Biochemist: The target is the ribosomal processing cysteine protease Prp from Mycoplasmatota.

Target sequence: MIKYHVRKDQAITEVKVSGHANYAKHGEDIVCAAVSTATILTYNALERMGFKDNLNVSVSDGFFHLEVLKPNEFLGYLLDNLEDTLHQLELQYPKYIKYQKEG

Starting antibody Fv, with heavy (HC) and light (LC) chains each numbered sequentially: VH: EVQLVESGAEVKKPGSSVKVSCMASGGSIRKHGISWVRQAPGQGLEWMGGIIALLGTTNYAQKFQGRVTITADASTSTVYMELSSLRSEDTAVYYCARLTVMRTEDGSVPVIDVWGQGTTVTVSS VL: QSALTQPASLSGSPGQSITISCSGSSSDLGDDNDVSWYQQHPGKAPKLIIYDDSDRPSGVSDRLSGSKSGTTASLTISGLQAEDEADYYCSSLLDGMRYVFGGGTKLTVL

Structure prediction before any mutation:
Amino acid sequence: MIKYHVRKDQAITEVKVSGHANYAKHGEDIVCAAVSTATILTYNALERMGFKDNLNVSVSDGFFHLEVLKPNEFLGYLLDNLEDTLHQLELQYPKYIKYQKEG
Amino acid sequence: EVQLVESGAEVKKPGSSVKVSCMASGGSIRKHGISWVRQAPGQGLEWMGGIIALLGTTNYAQKFQGRVTITADASTSTVYMELSSLRSEDTAVYYCARLTVMRTEDGSVPVIDVWGQGTTVTVSS
Amino acid sequence: QSALTQPASLSGSPGQSITISCSGSSSDLGDDNDVSWYQQHPGKAPKLIIYDDSDRPSGVSDRLSGSKSGTTASLTISGLQAEDEADYYCSSLLDGMRYVFGGGTKLTVL
């Protein structure tokens, strides 16, 4: 199961995504692929917009962790979009991805 | 806070189609789903299908597969349900209802939380 | 047809407790299926009263409680009042945003 957590202080300050969906075999798992694409697309967009130094990001197999060091309004919009995407994936795949309160 | 407003009552002939709208006000549908549930006179609740607005993903109850189509227009925060080949048995109140992720003690769960007022569809010859 | 079984009607006196059962197969109402309960007064839309088997939305009385054991969910209403007279539906969340509803229970408070 994939677990995701979002921490906020009025705006998102942390996003953590960990685990594997186990929806299908590695390389055929559309839930894992969707989550990986959403997280990496979001980070790549933030880097391209010049926010790399606003963030502390760690990525490995089955693990994505992003912390906001310097908040920004537009950075916040992209992280809000990531949260919305993860919520919608939970609506569709509730047995394979779930919000975790303890990030 | 968020309200779902459905289109008005309709009287239809057998064999025709009906399209009911459901507009979200006071919020966006981008992070939610919409389910359609009907209730025939004196009968219980019957889930027909649903849509996840941003992803565009739909799922339909087997009973309605091939007759029901659910679509969304995110720019107007409106979802549509179309039921074709109407019969007298389709006379019912049609509810739209919001599917959202609600917080729990340990995490979260999808739940249907907000209901529209219902749209009465009468199918008569 | 309804995948979840509820009694068609129940009655109780003011001040009593009553329990409405909701049962299904292990695939429709098992450990992986989240159960919700809805209250419907005549002429009104259903209202969510219980979700995630036992959680109450804000504004719902603590006289209403939910539980699940095996393939049976239960709604208990303690201290019955006239306003509890309504139809009650259980629902179970299946994968892919699919829901099934029970047939409903008409609760009469005498």

Structural biologist: All structures here are computed, and every effect on binding is a judgment from how a prediction model rates the interface, not a measurement.

Biochemist: The first candidate is HC T100V, in CDR-H3, where the threonine only grazes target L91. How does it do?

Structural biologist: It outperforms the start in silico and becomes the incumbent. Valine also just grazes L91, while HC L55 gains contact with target L89 and some backbone hydrogen bonds to target Q88 disappear. Replacing a hydroxyl with a methyl may settle the loop differently.

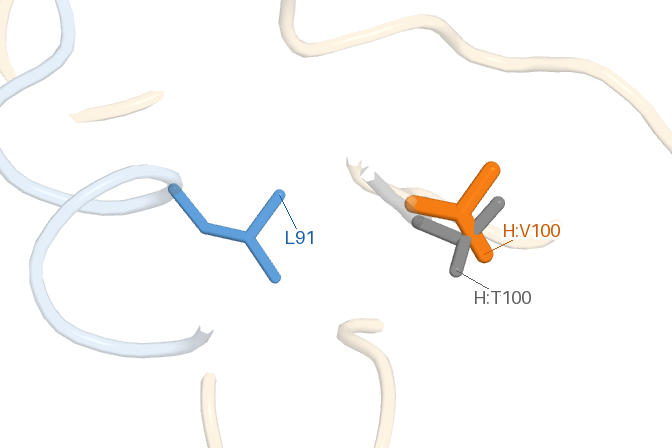
HC T100V beside target L91, with the old side chain gray, the new one orange and target residues blue. Throughout, dashed lines are the polar contacts of just the one model drawn; some don't hold up in repeat predictions, and the text doesn't count them.

Biochemist: What about HC R30H + L54I + L55F? R30 has a backbone hydrogen bond with target Q88, L54 lies against target D84 and Q88, and L55 against Q88 and L89.

Structural biologist: It ranks about level, so the incumbent stays. HC H30 keeps the bond, I54 retains only Q88, and F55 covers the same residues as leucine. Largely preserved contacts may explain the tie.

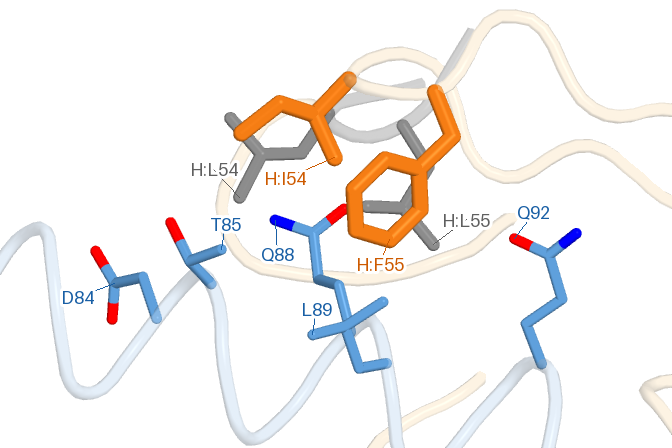
HC L55F and L54I with target D84, T85, Q88, L89 and Q92.

Biochemist: And LC L93Y, in CDR-L3, where leucine rests against target P94?

Structural biologist: That is inferior by the score and is dropped. Tyrosine keeps P94 and hydrogen-bonds to the target's L91 backbone, but HC L55, S108 and P110 each lose a contact. In these surroundings, the larger ring may disturb its neighbors.

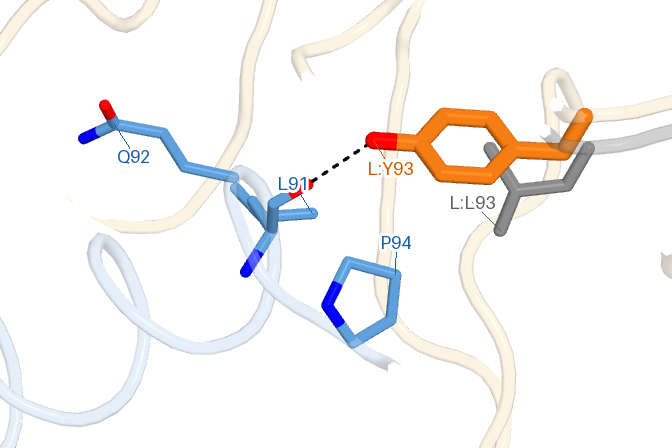
LC L93Y with target L91, Q92 and P94.

Biochemist: Next is HC R30L + L54N + D106T. R30 and L54 contact the target's helix as before, and D106 skims target Q100 and K101.

Structural biologist: This ranks far higher and takes over as incumbent. HC L30 has no stable contact and N54 only brushes Q88, but T106 forms a backbone-to-backbone hydrogen bond with K101. HC N59 also bonds to target Q92, and HC V101 reaches target H87. The loops may be better seated, though no single substitution can take the credit.

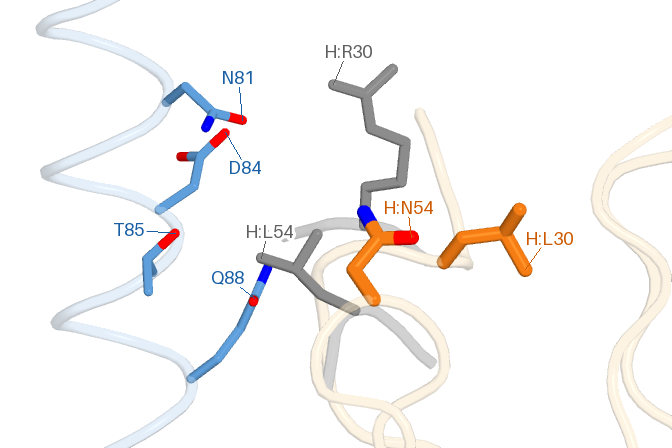
HC L54N and R30L with target N81, D84, T85 and Q88.

Biochemist: Consider HC L55R + N59G + T106L. L55 covers target Q88, L89 and Q92, N59 bonds to Q92, and T106 holds the K101 backbone.

Structural biologist: It underperforms badly in silico and is discarded. HC R55 still lies along the helix and bonds to Q92, and L106 keeps the backbone link, but G59 loses its contact. Removing the asparagine's amide or putting a charge beside L89 could be costly.

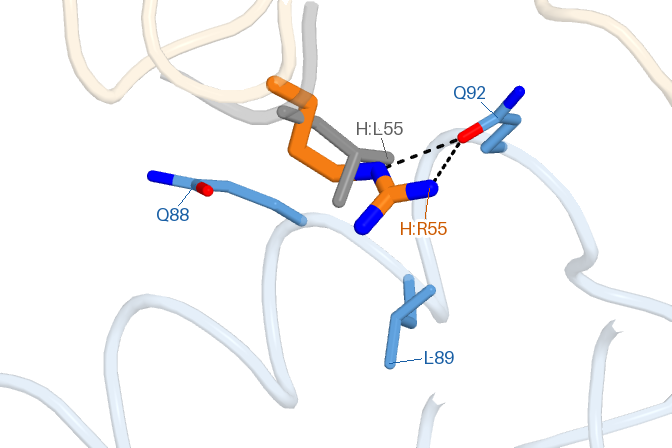
HC L55R with target Q88, L89 and Q92.

Biochemist: How about HC V101P + LC L29I + LC M97L? The valine sits against target H87, E90 and L91, L29 has no lasting contact, and M97 grazes target L91 and Q92.

Structural biologist: It ranks lower, leaving the incumbent in place. Proline loses E90, LC I29 still has no steady partner, and LC L97 meets Q92. Hydrogen bonds from HC N59 to Q92 and HC S108 to the target's Y99 backbone vanish. Proline may distort CDR-H3, but it is not tested alone.

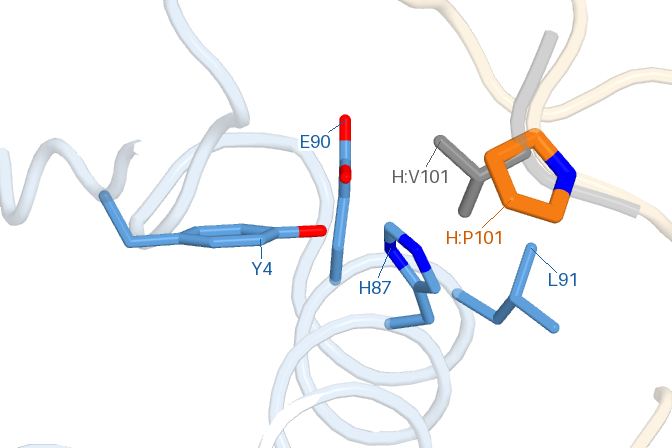
HC V101P with target Y4, H87, E90 and L91.

Biochemist: Now HC N54R + E105S + S108Q. N54 brushes target Q88 and E105 brushes target K101. S108 nestles against target Y99 and hydrogen-bonds to its backbone and to target E90.

Structural biologist: This is far inferior by the score and is rejected. HC R54 and S105 touch the target only lightly. HC Q108 stays against Y99 but trades serine's bonds for one to target H87, and HC R103 loses Y99. Glutamine may be too long for the serine's niche, although the other substitutions could contribute.

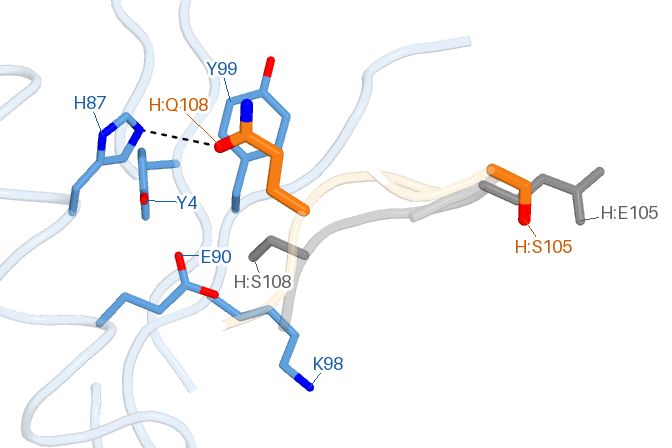
HC S108Q and E105S with target Y4, H87, E90, K98 and Y99.

Biochemist: What does HC G107Y do? The glycine skims target Y99, Q100 and K101.

Structural biologist: It underperforms in silico and is not kept. The ring adds no firm contact, and HC R103 and S108 lose their hydrogen bonds to Y99. Glycine probably permits a loop shape that positions those neighbors.

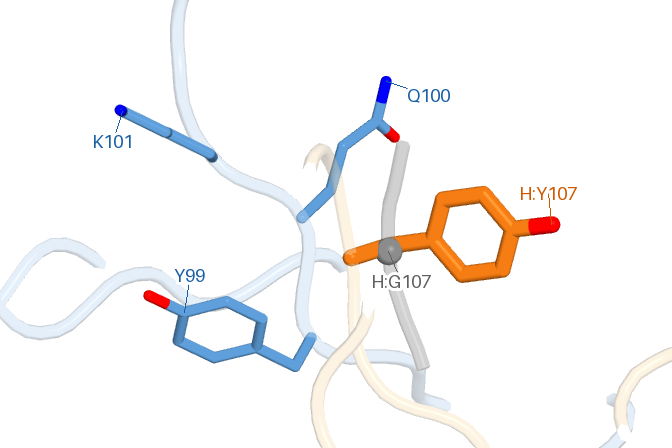
HC G107Y with target Y99, Q100 and K101.

Biochemist: Take HC R103L. The arginine forms a salt bridge with target E83 and both leans on and hydrogen-bonds to target Y99.

Structural biologist: The ranking is essentially unchanged, as is the incumbent. Leucine keeps only the packing against Y99, and HC T106 loses its K101 bond. The salt bridge seems dispensable, perhaps because water competes for those charges.

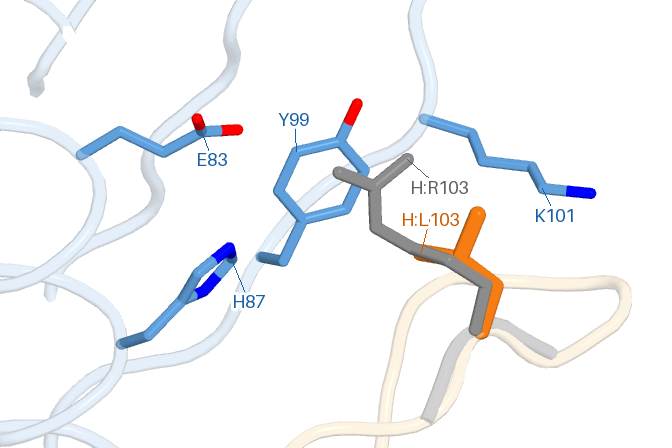
HC R103L with target E83, H87, Y99 and K101.

Biochemist: And HC L55P + HC P110R + LC D95E? L55 covers target Q88, L89 and Q92, P110 meets target E90, L91 and P94, and D95 rests on target Y96.

Structural biologist: It ranks far lower and is set aside. The prediction cannot place the antibody reliably, so there are no new contacts to interpret. Proline could bend CDR-H2, and arginine could crowd the nonpolar surface around L91.

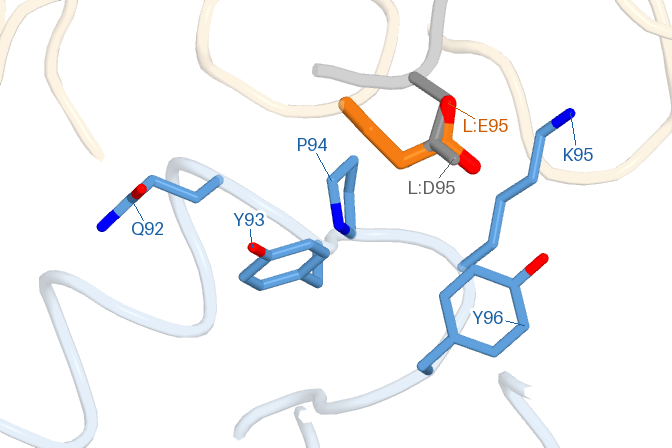
LC D95E with target Q92, Y93, P94, K95 and Y96.

Biochemist: What about LC D95E alone, again replacing the aspartate against target Y96?

Structural biologist: It is comparable by the score, so the incumbent holds. The longer glutamate reaches target Y93, P94, K95 and Y96 and bonds to the K95 backbone, without predicted benefit. That points toward the HC substitutions as the previous candidate's problem.

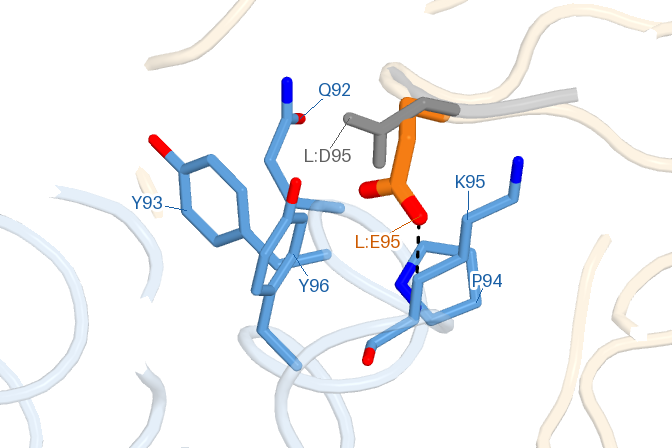
LC D95E alone with target Q92, Y93, P94, K95 and Y96.

Biochemist: Then HC R103K, replacing the arginine that engages target E83 and Y99?

Structural biologist: It performs about equally in silico and is not adopted. Lysine keeps the charge but, like leucine, retains only the packing against Y99. That shared contact appears to matter more than charge.

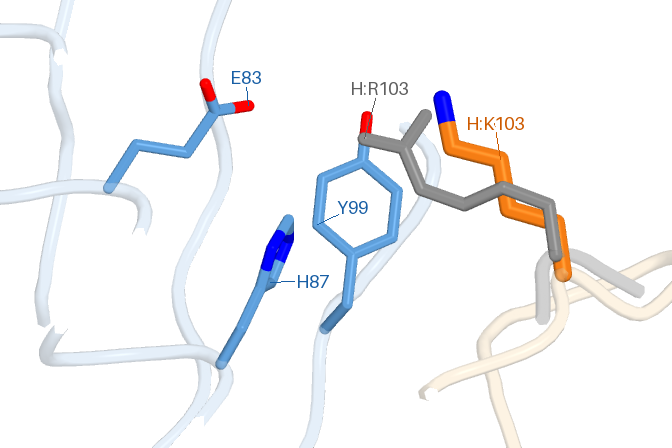
HC R103K with target E83, H87 and Y99.

Biochemist: Here is HC R103L + LC L93Y + LC Y99T. R103 engages target E83 and Y99, L93 rests on target P94, and the LC tyrosine has no stable target contact.

Structural biologist: The combination is superior by the score and becomes the incumbent. HC L103 lies against target Y99, while LC Y93 keeps P94 and bonds to the target's L91 backbone. LC G96 gains a backbone bond to L91 too, though HC T106 loses its K101 bond. Separately, R103L ties and L93Y ranks lower against an earlier incumbent, so context matters. LC T99 makes no steady target contact, but its smaller size might make room for the new ring.

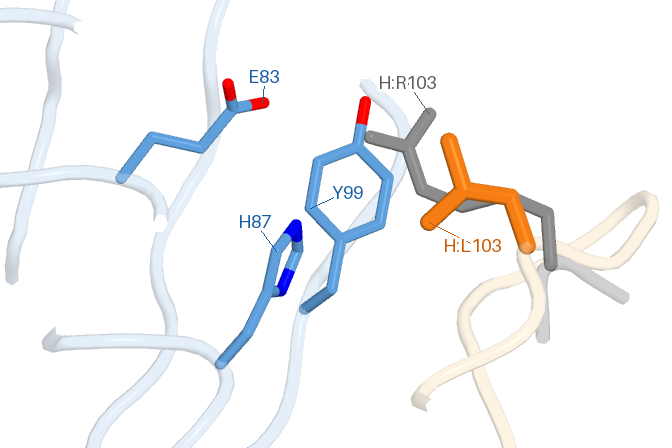
HC R103L with target E83, H87 and Y99.

Biochemist: How does HC G33P fare, in CDR-H1, where glycine grazes target L91?

Structural biologist: It ranks lower and is dropped. Proline presses against L91, but HC I52 loses that residue, and HC L55 and T57 lose target Q92. Despite gains elsewhere, including HC N54 bonding to target Q88, filling this space seems to shift CDR-H2 unfavorably.

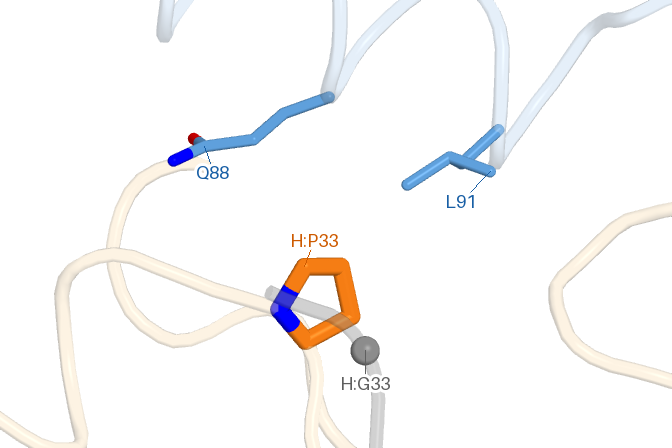
HC G33P with target Q88 and L91.

Biochemist: Next, HC K31E + HC N59E + LC G96P. K31 has a backbone hydrogen bond with target Q88, N59 bonds to target Q92, and G96 bonds to the target backbone at L91 and Q92.

Structural biologist: It underperforms by a wide margin in silico, and the incumbent stays. HC E31 puts negative charge near target D84, while HC E59 and LC P96 merely brush Q92. Proline also has no backbone NH to donate. Repulsion and lost hydrogen bonds are both plausible causes.

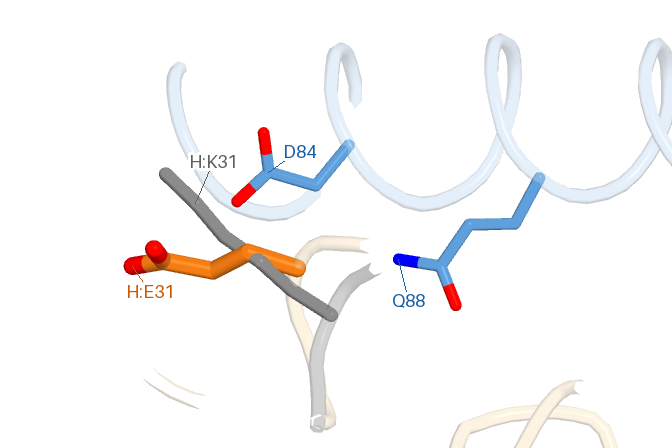
HC K31E with target D84 and Q88.

Biochemist: What about HC L103Y, where leucine lies against target Y99?

Structural biologist: It ranks higher and is the new incumbent. Tyrosine contacts target Y4, H87 and Y99 and hydrogen-bonds to target E83 and H87, although HC T57 loses its bond to Q92. A broad ring with a polar tip probably fits this aromatic patch between helix and strands better than the flexible side chains do.

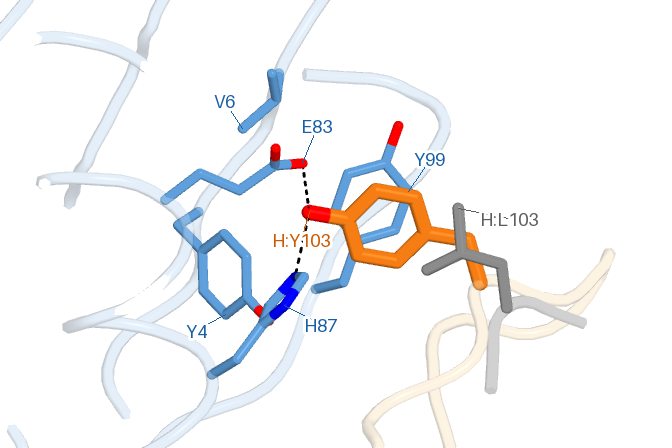
HC L103Y with target Y4, V6, E83, H87 and Y99.

Biochemist: And HC V101I + LC Y93R + LC D95G? The valine contacts target H87, E90 and L91, the tyrosine holds target P94 and the L91 backbone, and the aspartate touches P94.

Structural biologist: It is inferior by the score and is not carried forward. Isoleucine keeps valine's partners, but LC R93 has no stable contact and LC G95 only grazes target K95. HC Y103 also loses Y4, its E83 bond and its packing against H87. Either the weakened CDR-L3 contacts or the disturbed tyrosine could be responsible.

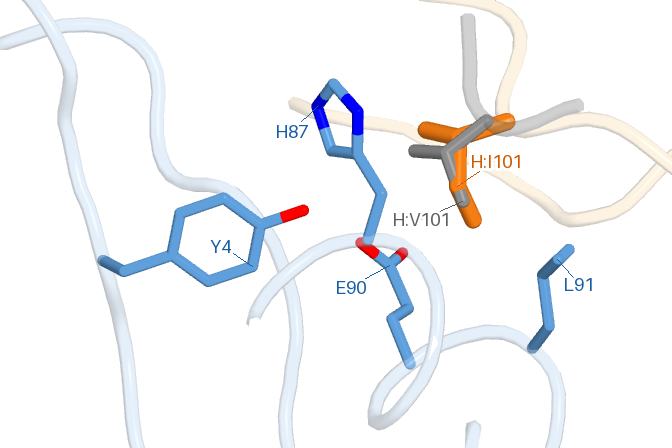
HC V101I with target Y4, H87, E90 and L91.

Biochemist: Which design is best overall?

Structural biologist: The one carrying HC R30L + L54N + T100V + D106T + R103Y and LC L93Y + Y99T. It ranks far higher than the start, with a confidently predicted interface.

Final sequence: VH: EVQLVESGAEVKKPGSSVKVSCMASGGSILKHGISWVRQAPGQGLEWMGGIIANLGTTNYAQKFQGRVTITADASTSTVYMELSSLRSEDTAVYYCARLVVMYTETGSVPVIDVWGQGTTVTVSS VL: QSALTQPASLSGSPGQSITISCSGSSSDLGDDNDVSWYQQHPGKAPKLIIYDDSDRPSGVSDRLSGSKSGTTASLTISGLQAEDEADYYCSSYLDGMRTVFGGGTKLTVL

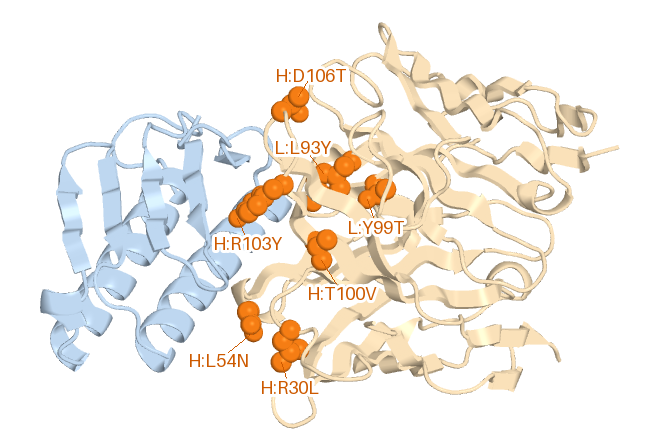
The whole final complex, with the target pale blue, the binder pale orange and side chains that differ from the start as orange spheres.

Biochemist: So what does this target want from a binder?

Structural biologist: The predictions favor nonpolar cover for its helix around L91, supplied by HC I52, L55, L99, V101 and P110. Hydrogen bonds border that patch: HC K31 to target Q88, HC N59 to target Q92, and LC G96 to the L91 and Q92 backbone. LC Y93 adds a bond and covers target P94, but is favored only alongside its companion substitutions.

Toward the target's strands, they favor tyrosine at HC 103, against Y4, H87 and Y99, over arginine, lysine or leucine. A small polar HC S108 links target E90, K98 and Y99, and HC E105 pairs with target K101.

They favor keeping glycine at HC 33 and 107. With less certainty, because the substitutions come in groups, they argue against negative charge near target D84, proline at HC 55, HC 101 or LC 96, arginine at HC 55 or 110, a long side chain at HC 108, and losing the HC N59 amide. Extra contacts alone do not ensure better predicted binding, especially when they displace existing ones.